# Designing a minibinder for an Exiguobacterium DUF3168 protein

The target is a DUF3168 domain-containing protein from Exiguobacterium.

Target sequence: MNGILYELQVALLMRLKALVGVPVFDYVAKGTALPYVTIGEYTGVLFDAKDFDGLEPTVTLHAWSEAKGKAEAMKLLAKMEDALRDPLPLREGHSVIVQRPEFQTVLQEGTNITSYSGDVNTYHGVLRVRFKIIKGVI

Starting binder: MSPRAKKLLKQIKGLMKAEAKTEKQIKAVLKKYPNDKKVQSMFRITLYFKDAMKEANELTDNPDEMERAYKNLKKAFKKFQKGFKKRVEKLES

In silico complex, binder last:
Amino acid sequence: MNGILYELQVALLMRLKALVGVPVFDYVAKGTALPYVTIGEYTGVLFDAKDFDGLEPTVTLHAWSEAKGKAEAMKLLAKMEDALRDPLPLREGHSVIVQRPEFQTVLQEGTNITSYSGDVNTYHGVLRVRFKIIKGVI
Amino acid sequence: MSPRAKKLLKQIKGLMKAEAKTEKQIKAVLKKYPNDKKVQSMFRITLYFKDAMKEANELTDNPDEMERAYKNLKKAFKKFQKGFKKRVEKLES
Repeated sequence: MNGILYELQVALLMRLKALVGVPVFDYVAKGTALPYVTIGEYTGVLFDAKDFDGLEPTVTLHAWSEAKGKAEAMKLLAKMEDALRDPLPLREGHSVIVQRPEFQTVLQEGTNITSYSGDVNTYHGVLRVRFKIIKGVI
Repeated sequence: MSPRAKKLLKQIKGLMKAEAKTEKQIKAVLKKYPNDKKVQSMFRITLYFKDAMKEANELTDNPDEMERAYKNLKKAFKKFQKGFKKRVEKLES
């Protein structure tokens, strides 16, 4: 893995922290209060790992809510999608030539420790965004 | 297909023609300088642009996304072309 994924993560954090209106993390400390957004898994196929010409990653982003019903998670997903409509500016001269939402959904998760009744009241929004990124000159 | 999508298709096809021309220029430079690693990389990168331009050309049912793809590809490809021209100048100086 080259430095492109690190620069993508930096750019994602900066853009989402600026526009989403809730905390955004790549690591969540135990006990962190909901709602928040996390940058999750990176998947994708390198189109030239040997020469580091670029990457085609898909990034999974998560919105976490304990509000009653799906509305807060859905609103967070909408804000995340809006924040990522414009291509991310990357440091080190890397260029995002494709940035496209792949899919999104909202899931009801299991009961968390804060649910006194034991019922499921955590909602989880998932947004996947596909990128094609060309390496800059380093 | 909307008139906006038809206009965007013309614009993207213009980028695809520019890519084809640049690809030929890169191949010609590789004939002169076959061992230059930067030009080798630039050839592979222009094929990545070709693929991305084909993808954008298929977004006719979402003109907003098509326009964003076009504007981004145009900007990124212009930057790439400048880098290629600078590399050629260095090789031929």

Every structure and effect on binding here is a computed estimate, not a measurement.

## Round 1: F49Q

Q: Briefly, what is F49Q predicted to do to binding?

A: It impairs it severely. Phe49, on binder helix 2, rests against the target's Ile97 and Ile134. With glutamine there, the binder cannot be placed reliably on the target. A polar amide is probably a poor substitute for an aromatic ring between these hydrophobic side chains. The starting design remains the parent, the best design so far and the basis for the next swap.

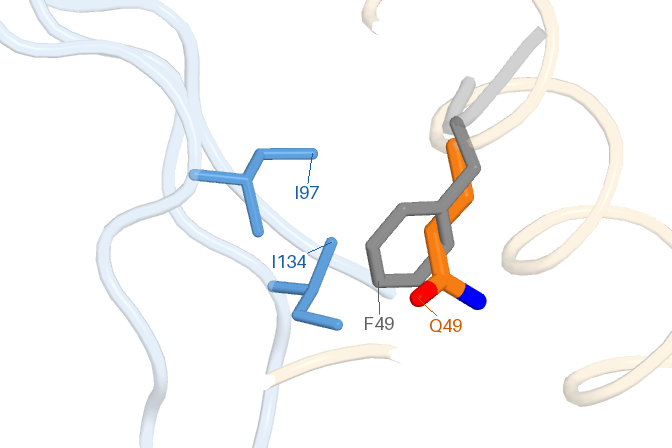
F49Q, with the old side chain in gray, the new one in orange, and target residues Ile97 and Ile134 in blue. Throughout, dashed lines are the polar contacts of just the one model drawn; the description keeps to bonds found in a majority of the models.

## Round 2: Y48H+A69S

Q: Is Y48H+A69S predicted to bind worse than the parent?

A: No, better, and it becomes the new parent. On binder helix 2, Tyr48 lies against target Ile134, whereas the smaller His48 meets target Phe47. On helix 3, Ala69 has no lasting contact, while Ser69 grazes target Arg100.

The gain comes despite losses: binder Phe49 leaves target Ile134, binder Asp51 loses its salt bridge to target Lys132, and binder Asn72 loses its hydrogen bond to the backbone of target Ile97. Histidine may fit this surface more comfortably, but neither swap can be credited alone.

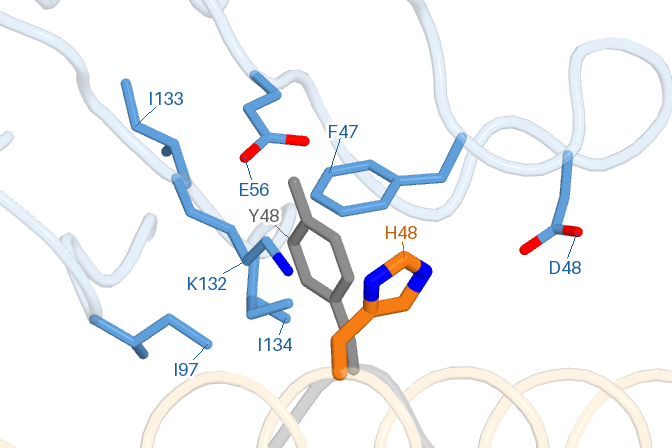
Y48H among target residues including Phe47, Lys132 and Ile134.

## Round 3: D61G

Q: Is D61G a gain, a loss or neutral for predicted binding?

A: Neutral, so the parent stays. Neither aspartate nor glycine at this binder loop position keeps in contact with the target. Nearby, binder Leu59 comes away from target Arg100 at no evident cost.

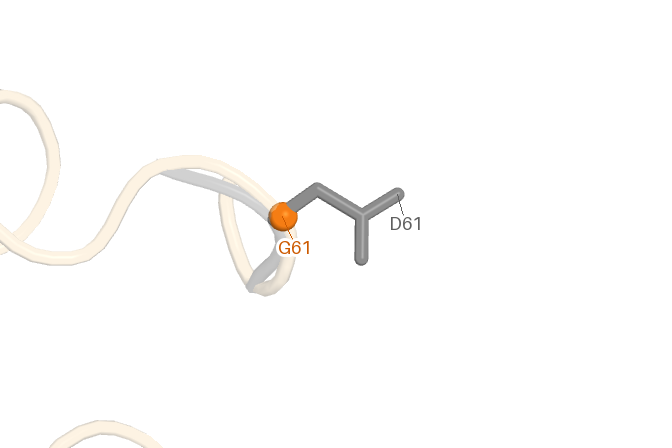
D61G, with no target residue near enough to draw.

## Round 4: A76V

Q: Consider A76V. Does it raise, lower or preserve predicted binding?

A: It raises it, and the parent now carries Y48H+A69S+A76V. Ala76, on binder helix 3, only brushes target Ile97. Valine's touch is also light, but extends along the target strand over Ser95, Val96 and Ile97. Its branched side chain plausibly fills a shallow gap without crowding. Binder Leu59 again loosens its contact with target Arg100.

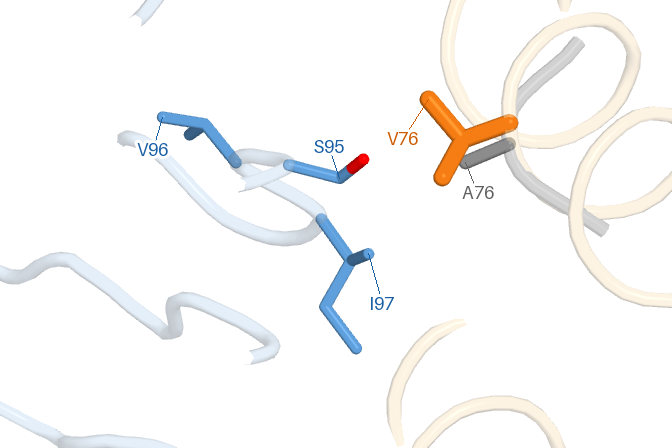
A76V beside target Ser95, Val96 and Ile97.

## Round 5: R68K

Q: Which label fits the predicted effect of R68K: beneficial, detrimental or neutral?

A: Neutral, and the swap is not kept. Arg68, on binder helix 3, leans against target Arg85, bringing like charges together. Lysine keeps the contact without that close approach of charges. It is still positive, however, and any repulsion it relieves may be small.

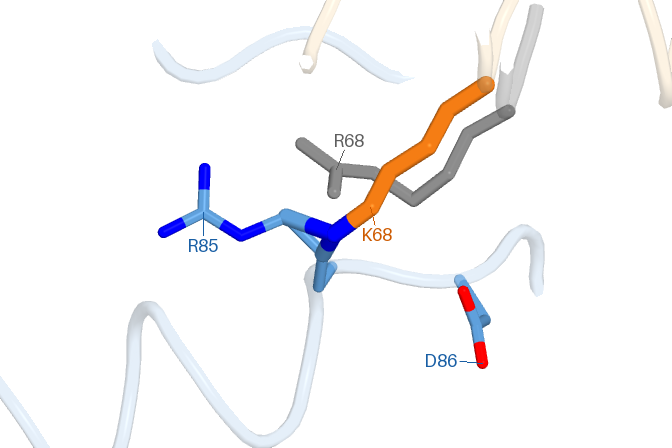
R68K near target Arg85 and Asp86.

## Round 6: D61G

Q: Briefly, what does D61G do to predicted binding now that the parent has Val76?

A: It has essentially no effect, and the parent stands. The binder's loop residue has no stable target partner before or after. This time binder Leu59 gains the contact with target Arg100 that it loses in round 3, suggesting a marginal interaction.

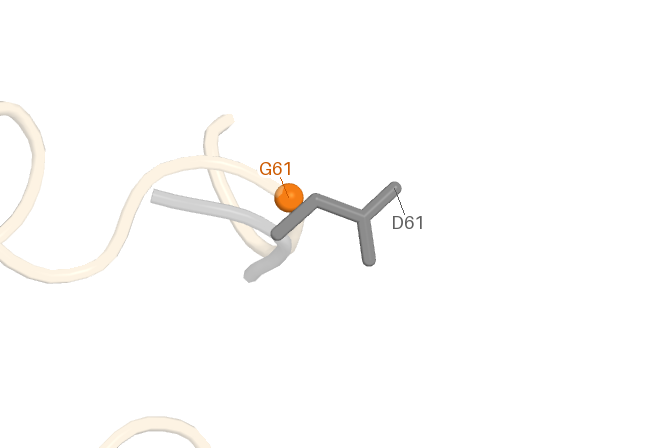
D61G, with no target residue within drawing range.

## Round 7: A52I

Q: Is the A52I variant expected to bind worse than the parent?

A: Yes, far worse, and it is discarded. Ala52, on binder helix 2, just reaches target Ile97 and Val98. Isoleucine presses against both and against target Lys132. Other contacts appear too: binder Met42 meets target Val137, binder Phe49 returns to target Ile134, and binder Asn72 regains its hydrogen bond to the backbone of target Ile97.

However, binder Glu55 loses its salt bridge to target Arg130. The larger side chain may act as a wedge, shifting the helix where alanine lets it sit close. More contacts need not mean a better fit.

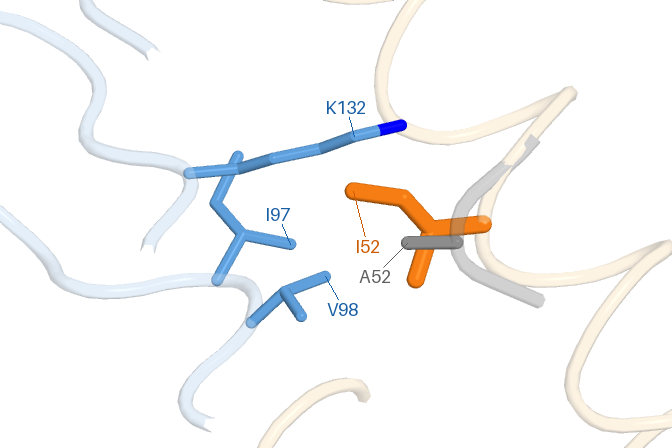
A52I with target Ile97, Val98 and Lys132.

## Round 8: G83A

Q: Does G83A count as a gain, a loss or neutral for modelled binding?

A: Neutral, leaving the parent unchanged. Gly83, on binder helix 3, has no regular contact, while alanine's methyl group reaches target Ile138. That is the last residue of the target chain and may be too mobile to offer much grip.

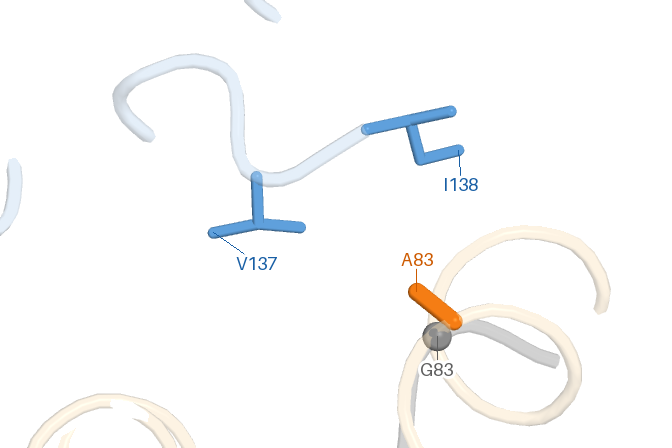
G83A near target Val137 and Ile138.

## Round 9: N72Y

Q: Consider N72Y. Is it predicted to raise, lower or preserve binding?

A: It lowers it sharply, so the parent keeps Asn72. This helix 3 residue sits against target Pro87 and hydrogen-bonds to the backbone of target Val96. Tyrosine retains the proline contact but loses the bond, and binder Glu55 ends up near the similarly charged target Glu56. A short amide probably reaches the strand's backbone in a way that a bulky ring cannot.

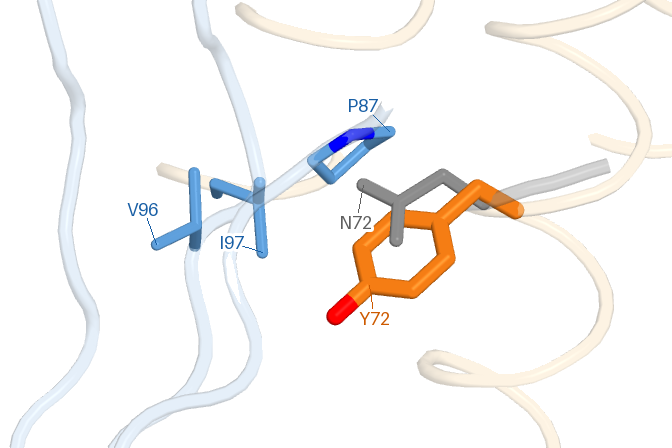
N72Y with target Pro87, Val96 and Ile97.

## Round 10: K27E+D61G

Q: Is K27E+D61G computed to be beneficial, detrimental or neutral?

A: Neutral, and neither swap is carried forward. Position 27 on binder helix 1 and position 61 in the loop make no sustained target contact in either form. Reversing one charge and removing another seems to matter little outside the interface.

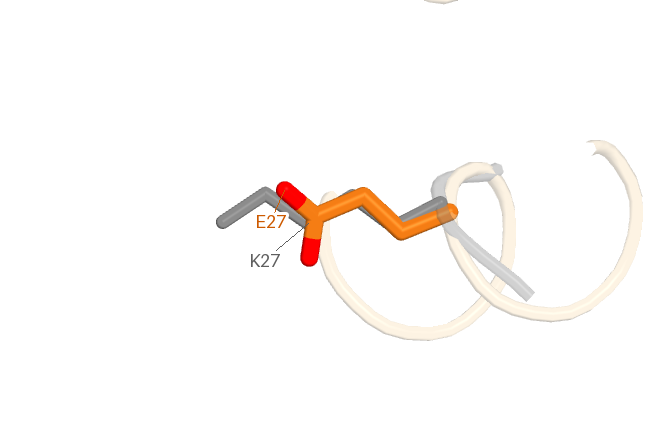
K27E, with no target residue close enough to show.

## Round 11: K7R+D61G

Q: In brief, how does K7R+D61G affect predicted binding?

A: Hardly at all, so the parent stays. Arginine preserves the positive charge of Lys7 on binder helix 1, and neither residue engages the target. Binder position 61 again stays out of the interface.

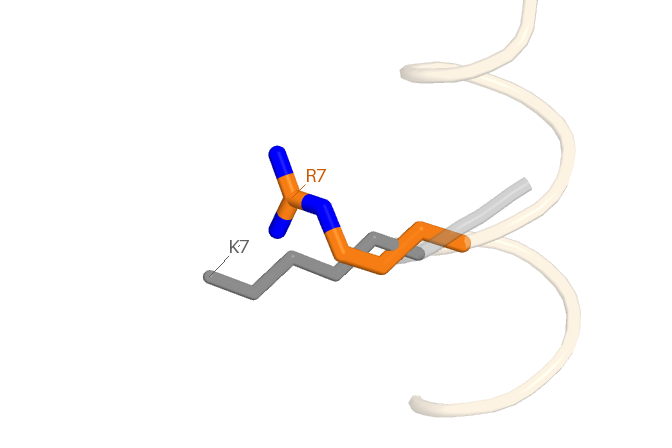
K7R, with no target residue near enough to appear.

## Round 12: K27E

Q: Is K27E alone predicted to bind worse than the parent?

A: No, they are comparable, and the parent is retained. Binder Glu27, like Lys27, finds no steady target partner, although binder Leu59 settles back against target Arg100. This argues against round 10 hiding two large effects that cancel.

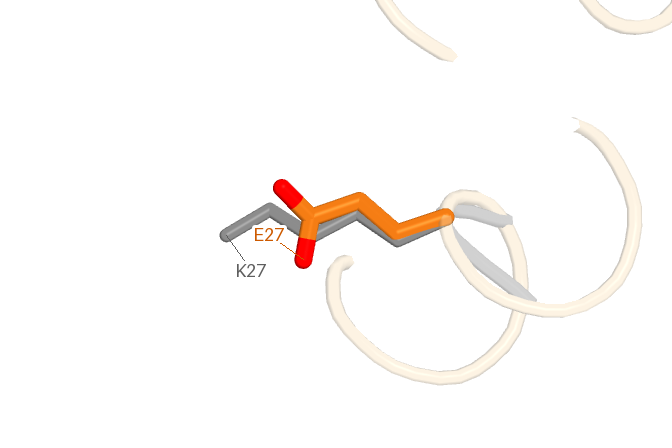
K27E, with the target too distant to draw.

## Round 13: L59R

Q: How would you label L59R for predicted binding: gain, loss or neutral?

A: Neutral, and it is not adopted. In the parent, loop residue Leu59 only skims target Arg100. Arginine makes fuller contact but sets positive charge beside positive charge, while binder Glu55 comes near the negative target Glu102. Better packing and repulsion may offset each other, or the position may simply contribute little.

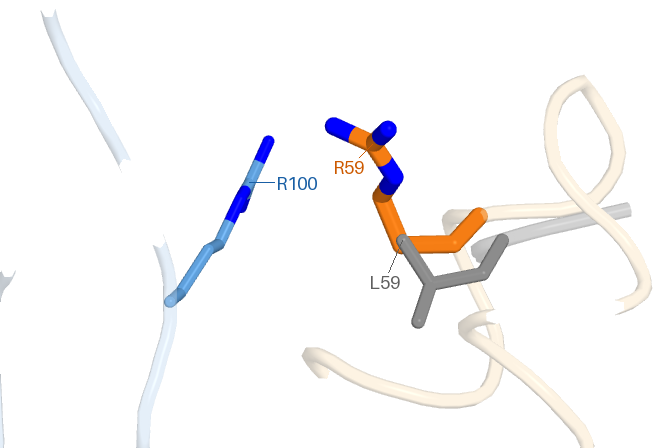
L59R beside target Arg100.

## Round 14: E65D

Q: Consider E65D. Does it raise, lower or preserve computed binding?

A: It preserves it, and the parent is unchanged. Glu65, on binder helix 3, forms a salt bridge with target Arg100. The shorter aspartate gives that up and lightly touches target Arg85. The bridge appears dispensable, perhaps because binder Glu55 still pairs with the same arginine.

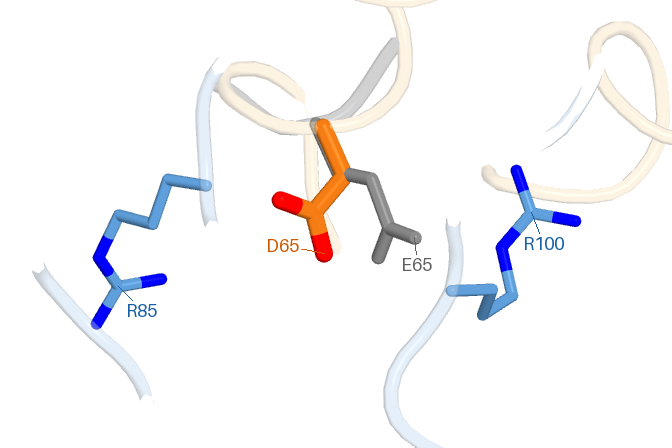
E65D with target Arg85 and Arg100.

## Round 15: F80M

Q: Which describes F80M in the predictions: beneficial, detrimental or neutral?

A: Neutral, so the parent keeps Phe80. This helix 3 residue has no persistent target contact, whereas flexible methionine reaches target Ile138. As in round 8, touching the end of the target chain brings no clear benefit.

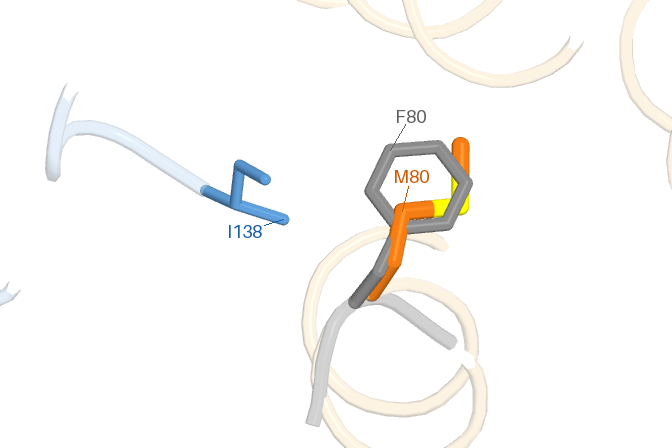
F80M next to target Ile138.

## Round 16: S41K+R68E

Q: Briefly, what is S41K+R68E expected to do to binding?

A: It impairs it, and both swaps are dropped. On binder helix 2, Ser41 hydrogen-bonds to target Asp53, while the longer Lys41 bonds to the backbone of target Lys135 instead. On helix 3, Glu68 still lies against target Arg85 but also approaches target Asp86, trading one pair of like charges for another.

Binder Ile45 loses contact with target Asp53, while binder Arg44, His48 and Leu59 gain packing against target Asp53, Ile134 and Arg100, respectively. The lost serine bond, the new repulsion or both could be responsible, since neither swap is tested alone.

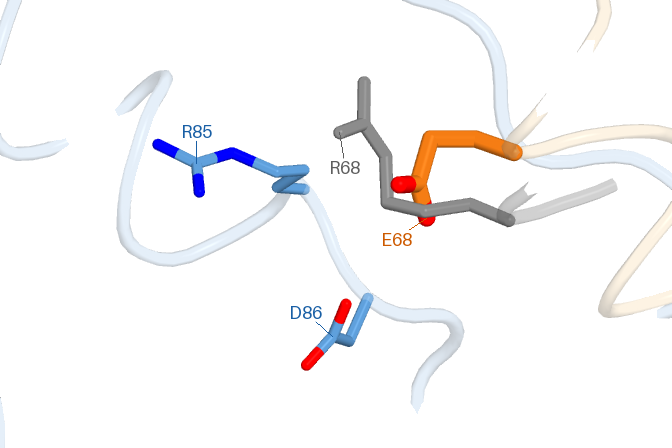
R68E near target Arg85 and Asp86.

## Round 17: I45Y

Q: Is the I45Y variant worse than the parent in predicted binding?

A: Yes, worse, so Ile45 stays. From binder helix 2, it nestles against target Asp53 and Ile134. Tyrosine keeps only the latter contact and adds a hydrogen bond to the backbone of target Lys135, while binder Phe49 regains target Ile134. The ring may be too large to sit as isoleucine does. As in round 16, exchanging contact at target Asp53 for a bond to Lys135 accompanies a decline.

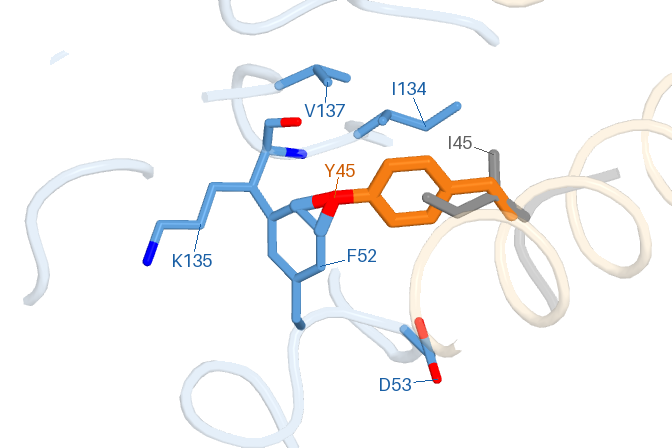
I45Y among target residues including Asp53, Ile134 and Lys135.

## Round 18: K79T

Q: Is K79T a predicted gain, a loss or neutral for binding?

A: Neutral, and the parent stands. Lys79, on binder helix 3, makes only glancing contact with target Gly93 and Ser95. The shorter threonine loses these touches, which presumably contribute little, and binder Leu59 again closes up against target Arg100.

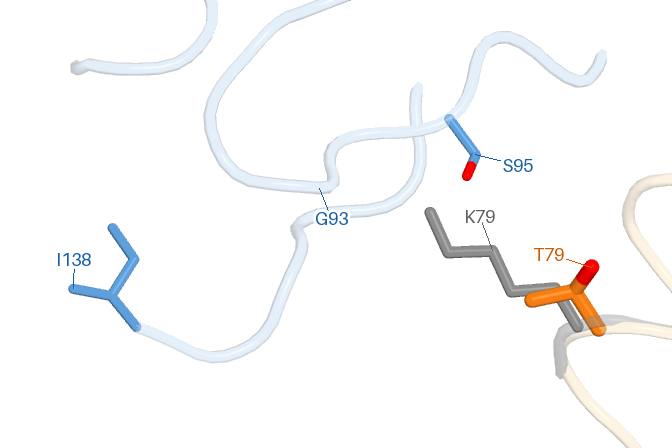
K79T with target Gly93, Ser95 and Ile138.

## What the target wants from a binder

The best design overall is Y48H+A69S+A76V. It is predicted to bind far better than the starting design, and its interface is modelled with confidence.

Final binder: MSPRAKKLLKQIKGLMKAEAKTEKQIKAVLKKYPNDKKVQSMFRITLHFKDAMKEANELTDNPDEMERSYKNLKKVFKKFQKGFKKRVEKLES

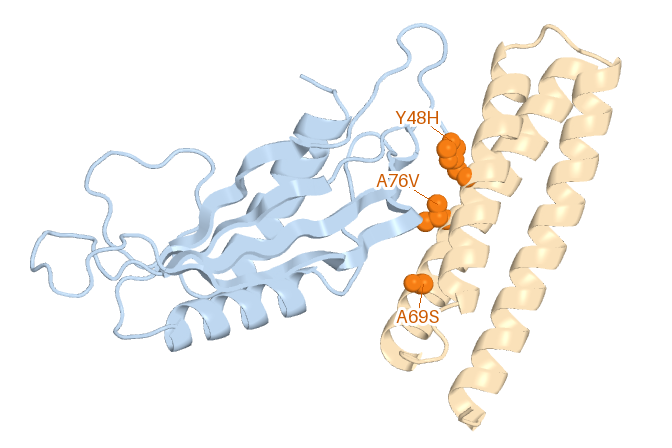
The final complex, with the target in pale blue, the binder in pale orange and the side chains changed by Y48H+A69S+A76V as orange spheres.

On binder helix 2, the predictions favor hydrophobic side chains of well-matched size: branched Ile45 against target Asp53 and Ile134, aromatic Phe49 against target Ile97, and small Ala52 facing the target strand. Polar contacts surround them. Binder Ser41 and Arg44 hold target Asp53 through a hydrogen bond and a salt bridge, and acidic binder Glu55 pairs with target Arg100 and Arg130. Binder His48 hydrogen-bonds to target Lys132 in the final model, though its benefit is seen only together with Ser69.

On binder helix 3, they favor a short amide, Asn72, to bond with the backbone of target Val96, and a modest hydrophobic group, Val76, over target Ser95 to Ile97. The swaps tried at binder positions 7, 27, 59, 61, 65, 79, 80 and 83 make little difference, as does lysine at 68.

The predictions disfavor polar glutamine at binder position 49, added bulk at 45, 52 or 72, and the S41K+R68E pair. They favor filling a small gap while keeping the hydrogen bonds and salt bridges to target Asp53, Val96 and Arg130, over adding contacts at their expense.